# A nanobody against a DUF3194 domain-containing protein

The target is a DUF3194 domain-containing protein from the TACK group of archaea, possibly a single domain of the full protein. The site combines an N-terminal loop, a pair of strands with the loop leading into them, and a neighbouring helix face.

Target sequence: METVEDIGLPELTSEQIEELCSVAEEAARKHVLSKVSPKRIESLNISVETEGTKPVTITVDVEVSLSPIMKNFNVEKLADEAVKEAFSSVEKYLRELKCQSEK

Starting nanobody: QVQLVESGGGLVQAGGSLRLACIASGRTANIRVMAWFRQAPGKEREFVAAISSFDDSTYYGESVKGRFTISRDNAKNTVYLQMNRLKPEDTAVYFCAAGNFILGDYSSPEEYPFWGQGTQVTVSS

Numbering runs sequentially along each chain, without an antibody scheme. All structures and outcomes here are computed, not measured. Each step mutates the current lead, initially the starting nanobody, and is compared with it.

## The N-terminal loop and the Phe87 patch

Step 1. What does Y106D do in CDR3? Binder Tyr106 pairs backbones with target Val4, rests against Val4 and Asp6, and hydrogen-bonds to Asp6.

Result: A predicted loss. The aspartate keeps no stable contact, and binder Asp105 releases target Thr3 and Val4. Losing the ring and adding negative charge beside an acidic loop probably both hurt.

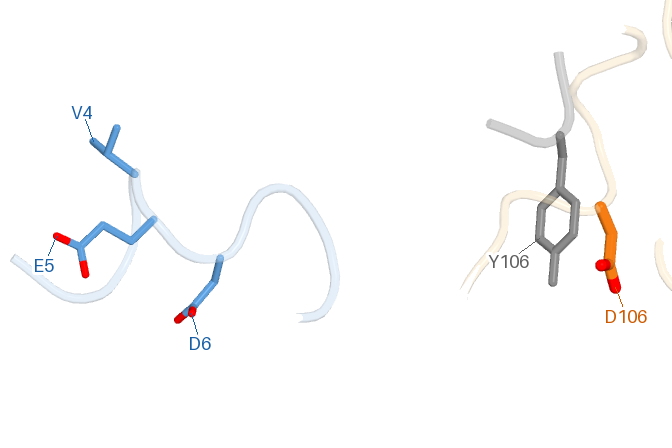
Y106D near target Val4, Glu5 and Asp6, with the old side chain gray, the new one orange and target residues blue. Here and below, any dashes link polar atoms that lie close in one sampled model; the description keeps to bonds found in a majority of the models.

Step 2. How does N30M fare in CDR1? Binder Asn30 lies against target Thr59 and Phe87 and hydrogen-bonds to the Val60 backbone.

Result: It underperforms in silico. The pose shifts, and methionine only grazes target Asp61, Val83 and Phe87. Binder Arg27 gains a salt bridge to target Asp80, but binder Asn100 loses its hydrogen bonds to target Ile58. The asparagine amide may help hold the binder in register.

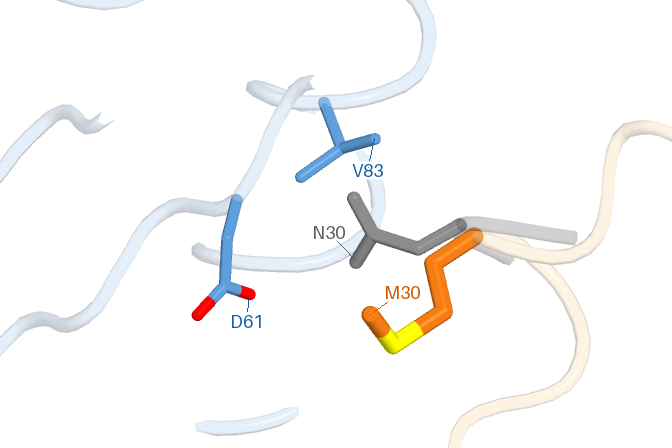
N30M near target Asp61 and Val83, with the old binder laid onto the new pose.

Step 3. What follows from R32G? Binder Arg32, in CDR1, leans on target Phe87.

Result: The modelled interaction gets far weaker, and no reliable pose emerges. Glycine offers the ring no side chain and may also loosen CDR1.

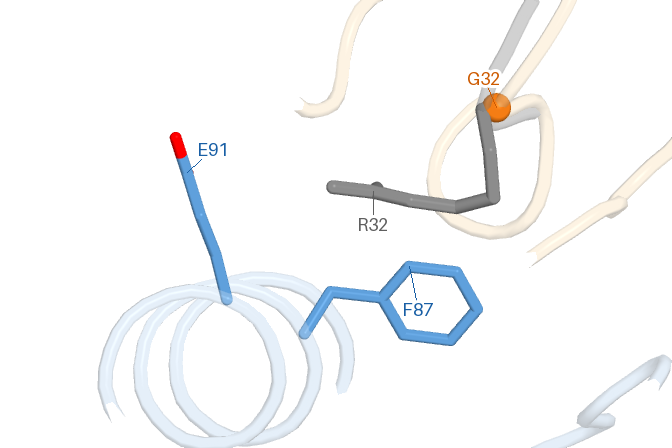
R32G near target Phe87 and Glu91.

Step 4. What about Y106E, replacing the binder tyrosine that contacts target Val4 and Asp6?

Result: The predicted effect is negative, and the binder's placement is uncertain. Glutamate reaches further than aspartate but presumably has the same drawbacks.

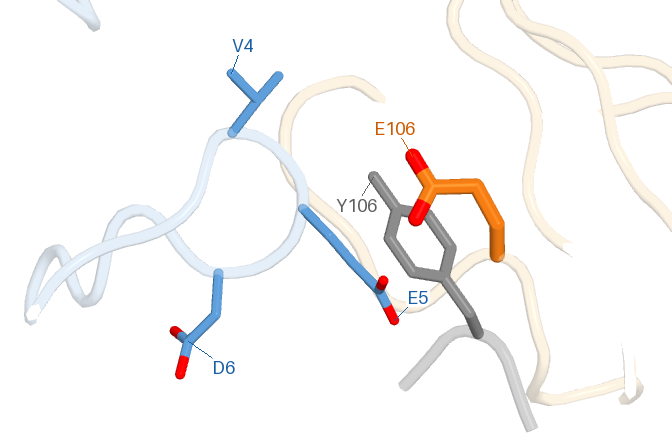
Y106E near target Val4, Glu5 and Asp6.

Step 5. How does Y106W compare, putting a larger aromatic in place of the tyrosine on target Val4 and Asp6?

Result: A large predicted loss, with no dependable pose. Taken together, the substitutions here suggest that tyrosine's particular shape and hydroxyl matter, and that aromatic character alone is insufficient.

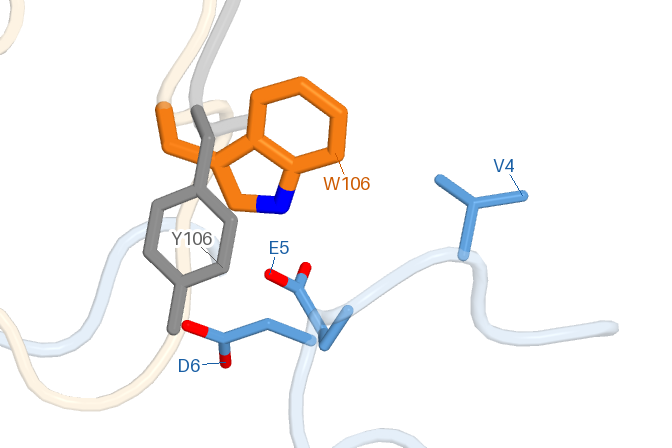
Y106W near target Val4, Glu5 and Asp6.

## The middle of CDR3 and the helix face

Step 6. What happens with G104P? Binder Gly104, in CDR3, makes a backbone hydrogen bond with the backbone of target Asp6.

Result: It underperforms badly in silico, and the complex cannot be modelled with confidence. Proline lacks a backbone NH and restricts the chain, which may prevent a conformation that glycine allows.

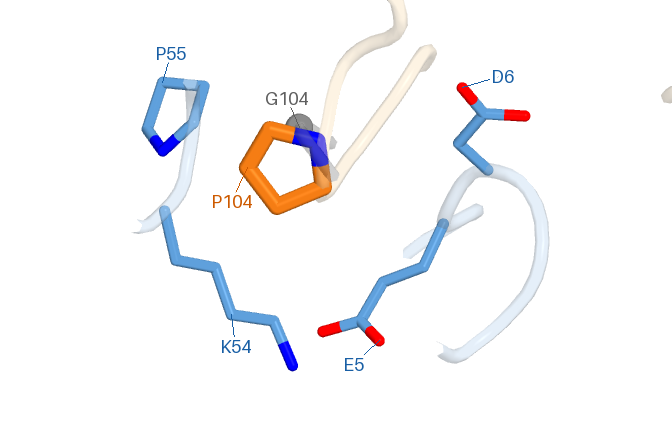
G104P near target Glu5, Asp6, Lys54 and Pro55, with the variant laid onto the earlier design's pose.

Step 7. What does R32L do to the binder arginine resting on target Phe87?

Result: A predicted gain, and R32L is carried forward in the current lead. Leucine also sits against Phe87, so the contact partner is unchanged. Alongside the glycine result, this suggests that the ring favors nonpolar bulk and has no need of arginine's charge.

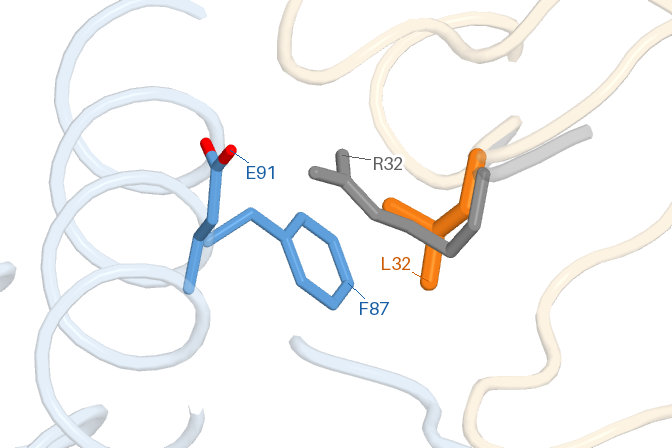
R32L near target Phe87 and Glu91.

Step 8. How does F101W fare in CDR3, where binder Phe101 covers target Pro55?

Result: The modelled interaction gets weaker. Tryptophan still meets Pro55, but binder Asn100 loses hydrogen bonds to target Ile58 and Thr59. A salt bridge in the current lead, from binder Asp55 to target Arg95, also disappears. The larger ring may nudge CDR3 out of line with the strand.

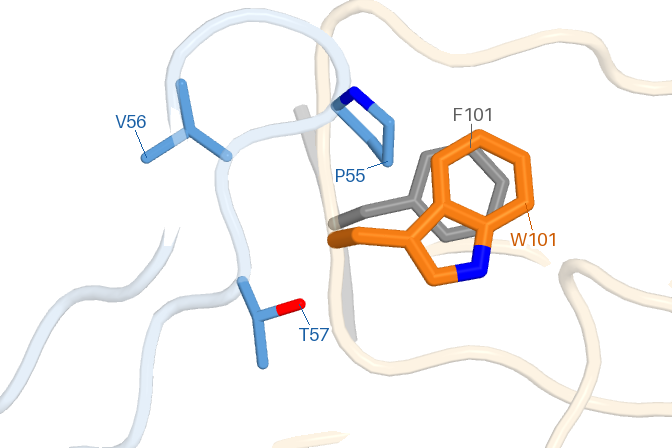
F101W near target Pro55, Val56 and Thr57.

Step 9. What is the effect of A29E? Binder Ala29, in CDR1, touches Val83 on the target helix.

Result: The predicted effect is strongly negative. Glutamate retains the Val83 contact but sits close to target Asp80, where repulsion is likely. Distant contacts with target Thr3, Asp6 and Arg95 are lost too.

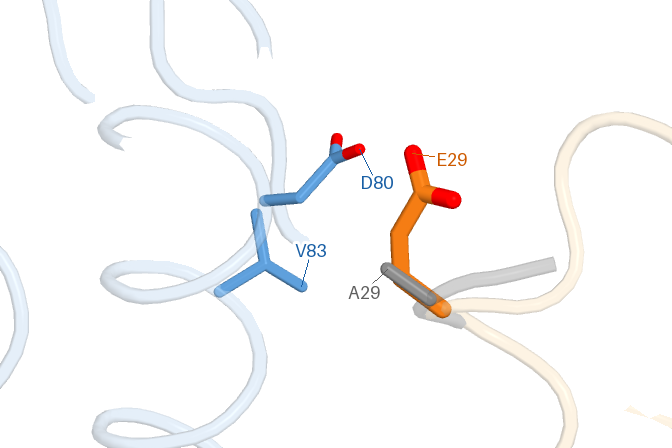
A29E near target Asp80 and Val83.

## Around the target's N-terminus

Step 10. What changes with Y59F? Binder Tyr59, in CDR2, rests on target Val4.

Result: The prediction is essentially unchanged, and the current lead keeps tyrosine. Phenylalanine contacts target Val4 and Glu5, while binder Leu103 loses a backbone hydrogen bond to target Asp6. The hydroxyl appears dispensable in this design.

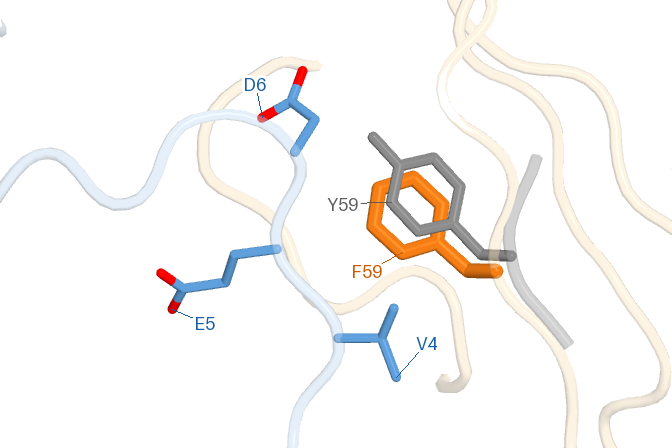
Y59F near target Val4, Glu5 and Asp6.

Step 11. How about S107H? Binder Ser107, in CDR3, also lies against target Val4.

Result: It underperforms in silico. Histidine finds no lasting partner. Binder Tyr59 gains a hydrogen bond to the target's Glu5 backbone, but contacts with target Asp6, Leu94 and Arg95 are lost. A small residue may fit more easily here.

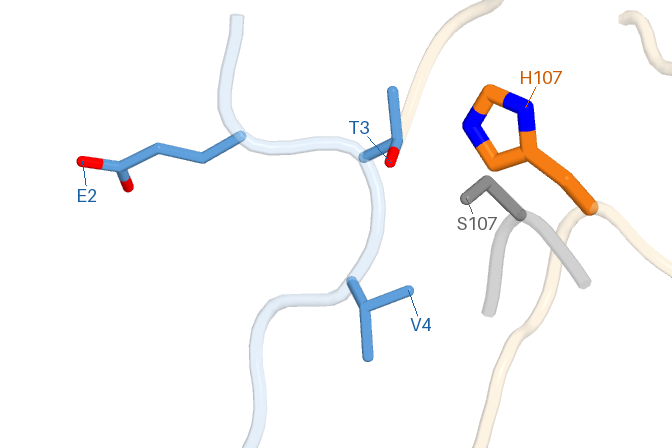
S107H near target Glu2, Thr3 and Val4.

Step 12. What does G104L do? In the current lead, binder Gly104 only brushes target Val4, Glu5, Asp6 and Pro55.

Result: A large predicted loss, with no trustworthy pose. As with proline, the likely cause is limited room or a backbone shape that needs glycine. A residue with little direct contact can still matter.

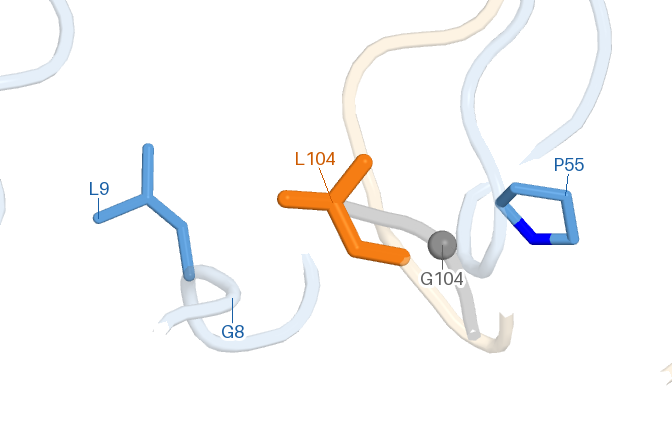
G104L near target Gly8, Leu9 and Pro55.

## The strand edge, hydrophobic patch and helix

Step 13. How does N30L fare? Binder Asn30 hydrogen-bonds to the target's Val60 backbone and touches Phe87.

Result: The modelled interaction gets much weaker, and the pose is unresolved. Leucine is close to asparagine in size but, like methionine, lacks its amide, which again points to the hydrogen bond.

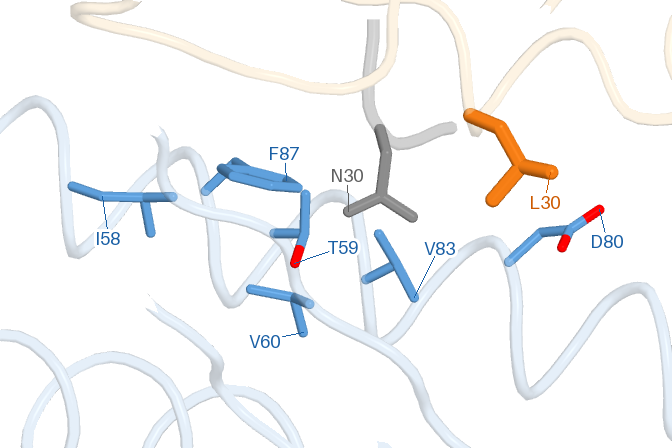
N30L near target Ile58, Thr59, Val60, Asp80, Val83 and Phe87.

Step 14. What comes of A29L, enlarging the binder alanine on target Val83?

Result: The predicted effect is negative. Leucine reaches target Asp80, Val83 and Lys84, so the contacts do not explain the loss. Since glutamate also underperforms, space may be tight.

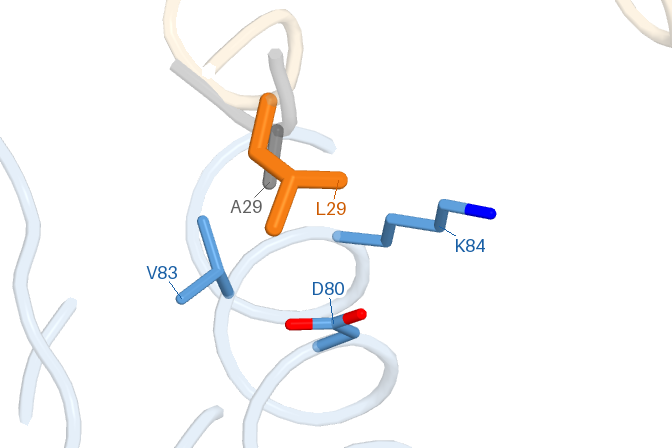
A29L near target Asp80, Val83 and Lys84.

Step 15. What happens with L103D? Binder Leu103, in CDR3, nestles against target Leu9 and Leu12, and its backbone hydrogen-bonds to Asp6.

Result: It underperforms by a wide margin in silico. Aspartate makes only glancing contacts, and binder Asp105 and Tyr106 lose their hydrogen bonds to target Val4. A charge probably suits this greasy patch poorly, unsettling the adjoining part of CDR3.

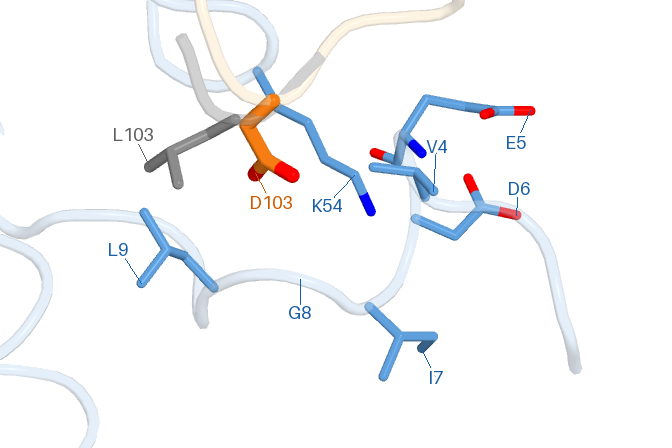
L103D near target residues Val4 through Leu9 and Lys54.

Step 16. What does D55Q do in CDR2? Binder Asp55 forms a salt bridge with target Arg95 and lies near the like-charged Glu91.

Result: A large predicted gain, and D55Q joins R32L in the current lead. Glutamine hydrogen-bonds to Glu91. Binder Ser52 and Tyr59 gain hydrogen bonds to target Asp6, while binder Leu103 loses its own. Turning repulsion into a hydrogen bond, together with these new contacts, seems to outweigh the lost salt bridge.

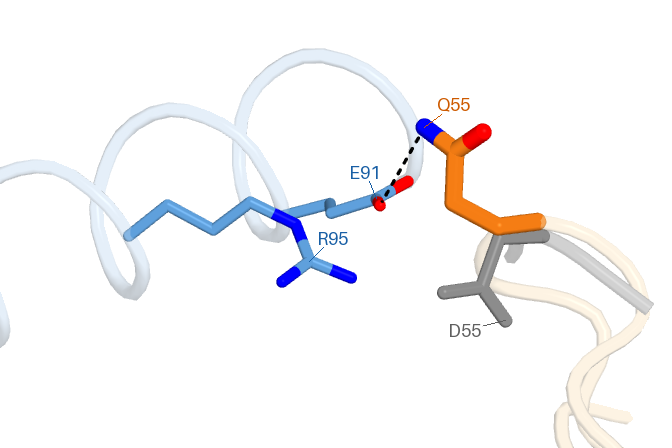
D55Q near target Glu91 and Arg95.

Step 17. How does F54Y fare? Binder Phe54, in CDR2, lies against target Asp6 and Glu91.

Result: The modelled interaction gets weaker. Tyrosine hydrogen-bonds to Asp6 and binder Phe47 reaches target Val4. However, binder Ser52 and Tyr59 lose their hydrogen bonds to Asp6, and binder Gln55 loses its bond to Glu91. The added hydroxyl appears to displace a better network.

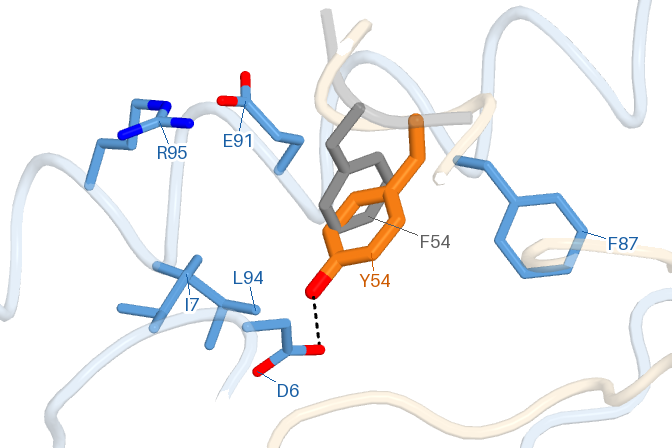
F54Y near target Asp6, Ile7, Phe87, Glu91, Leu94 and Arg95.

## The whole interface

The best design overall is R32L/D55Q, which far outperforms the starting nanobody in silico and has a confidently modelled interface.

Final sequence: QVQLVESGGGLVQAGGSLRLACIASGRTANILVMAWFRQAPGKEREFVAAISSFQDSTYYGESVKGRFTISRDNAKNTVYLQMNRLKPEDTAVYFCAAGNFILGDYSSPEEYPFWGQGTQVTVSS

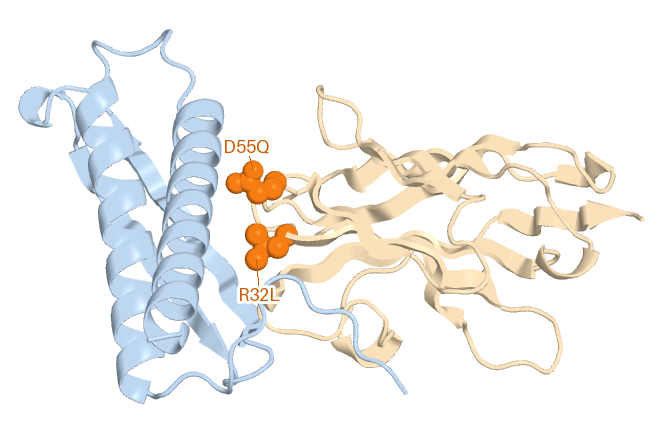
The whole final complex, with the target pale blue, the binder pale orange and the side chains changed by R32L/D55Q as orange spheres.

The predictions favor a CDR3 that pairs its backbone with the target, through binder Asn100 and Ile102 on target Ile58 and Val56, and binder Tyr106 on target Val4. This loop does best with phenylalanine at 101 over target Pro55, hydrophobic leucine at 103 against target Leu9 and Leu12, glycine at 104, tyrosine at 106 and a small serine at 107.

In CDR1, they favor a small alanine at 29, an asparagine at 30 to reach the target's Val60 backbone, and a nonpolar leucine at 32 against target Phe87. In CDR2, they favor phenylalanine at 54 and a neutral hydrogen-bond donor at 55, facing target Glu91. Either aromatic serves at binder position 59 before D55Q, though afterwards the tyrosine hydrogen-bonds to target Asp6.

The models argue against new negative charge on the hydrophobic patch or near target Asp6 and Asp80, and against keeping it beside Glu91. They also disfavor extra bulk at binder positions 29, 101, 104, 106 and 107, and any new hydrogen bond that comes at the expense of the surrounding network.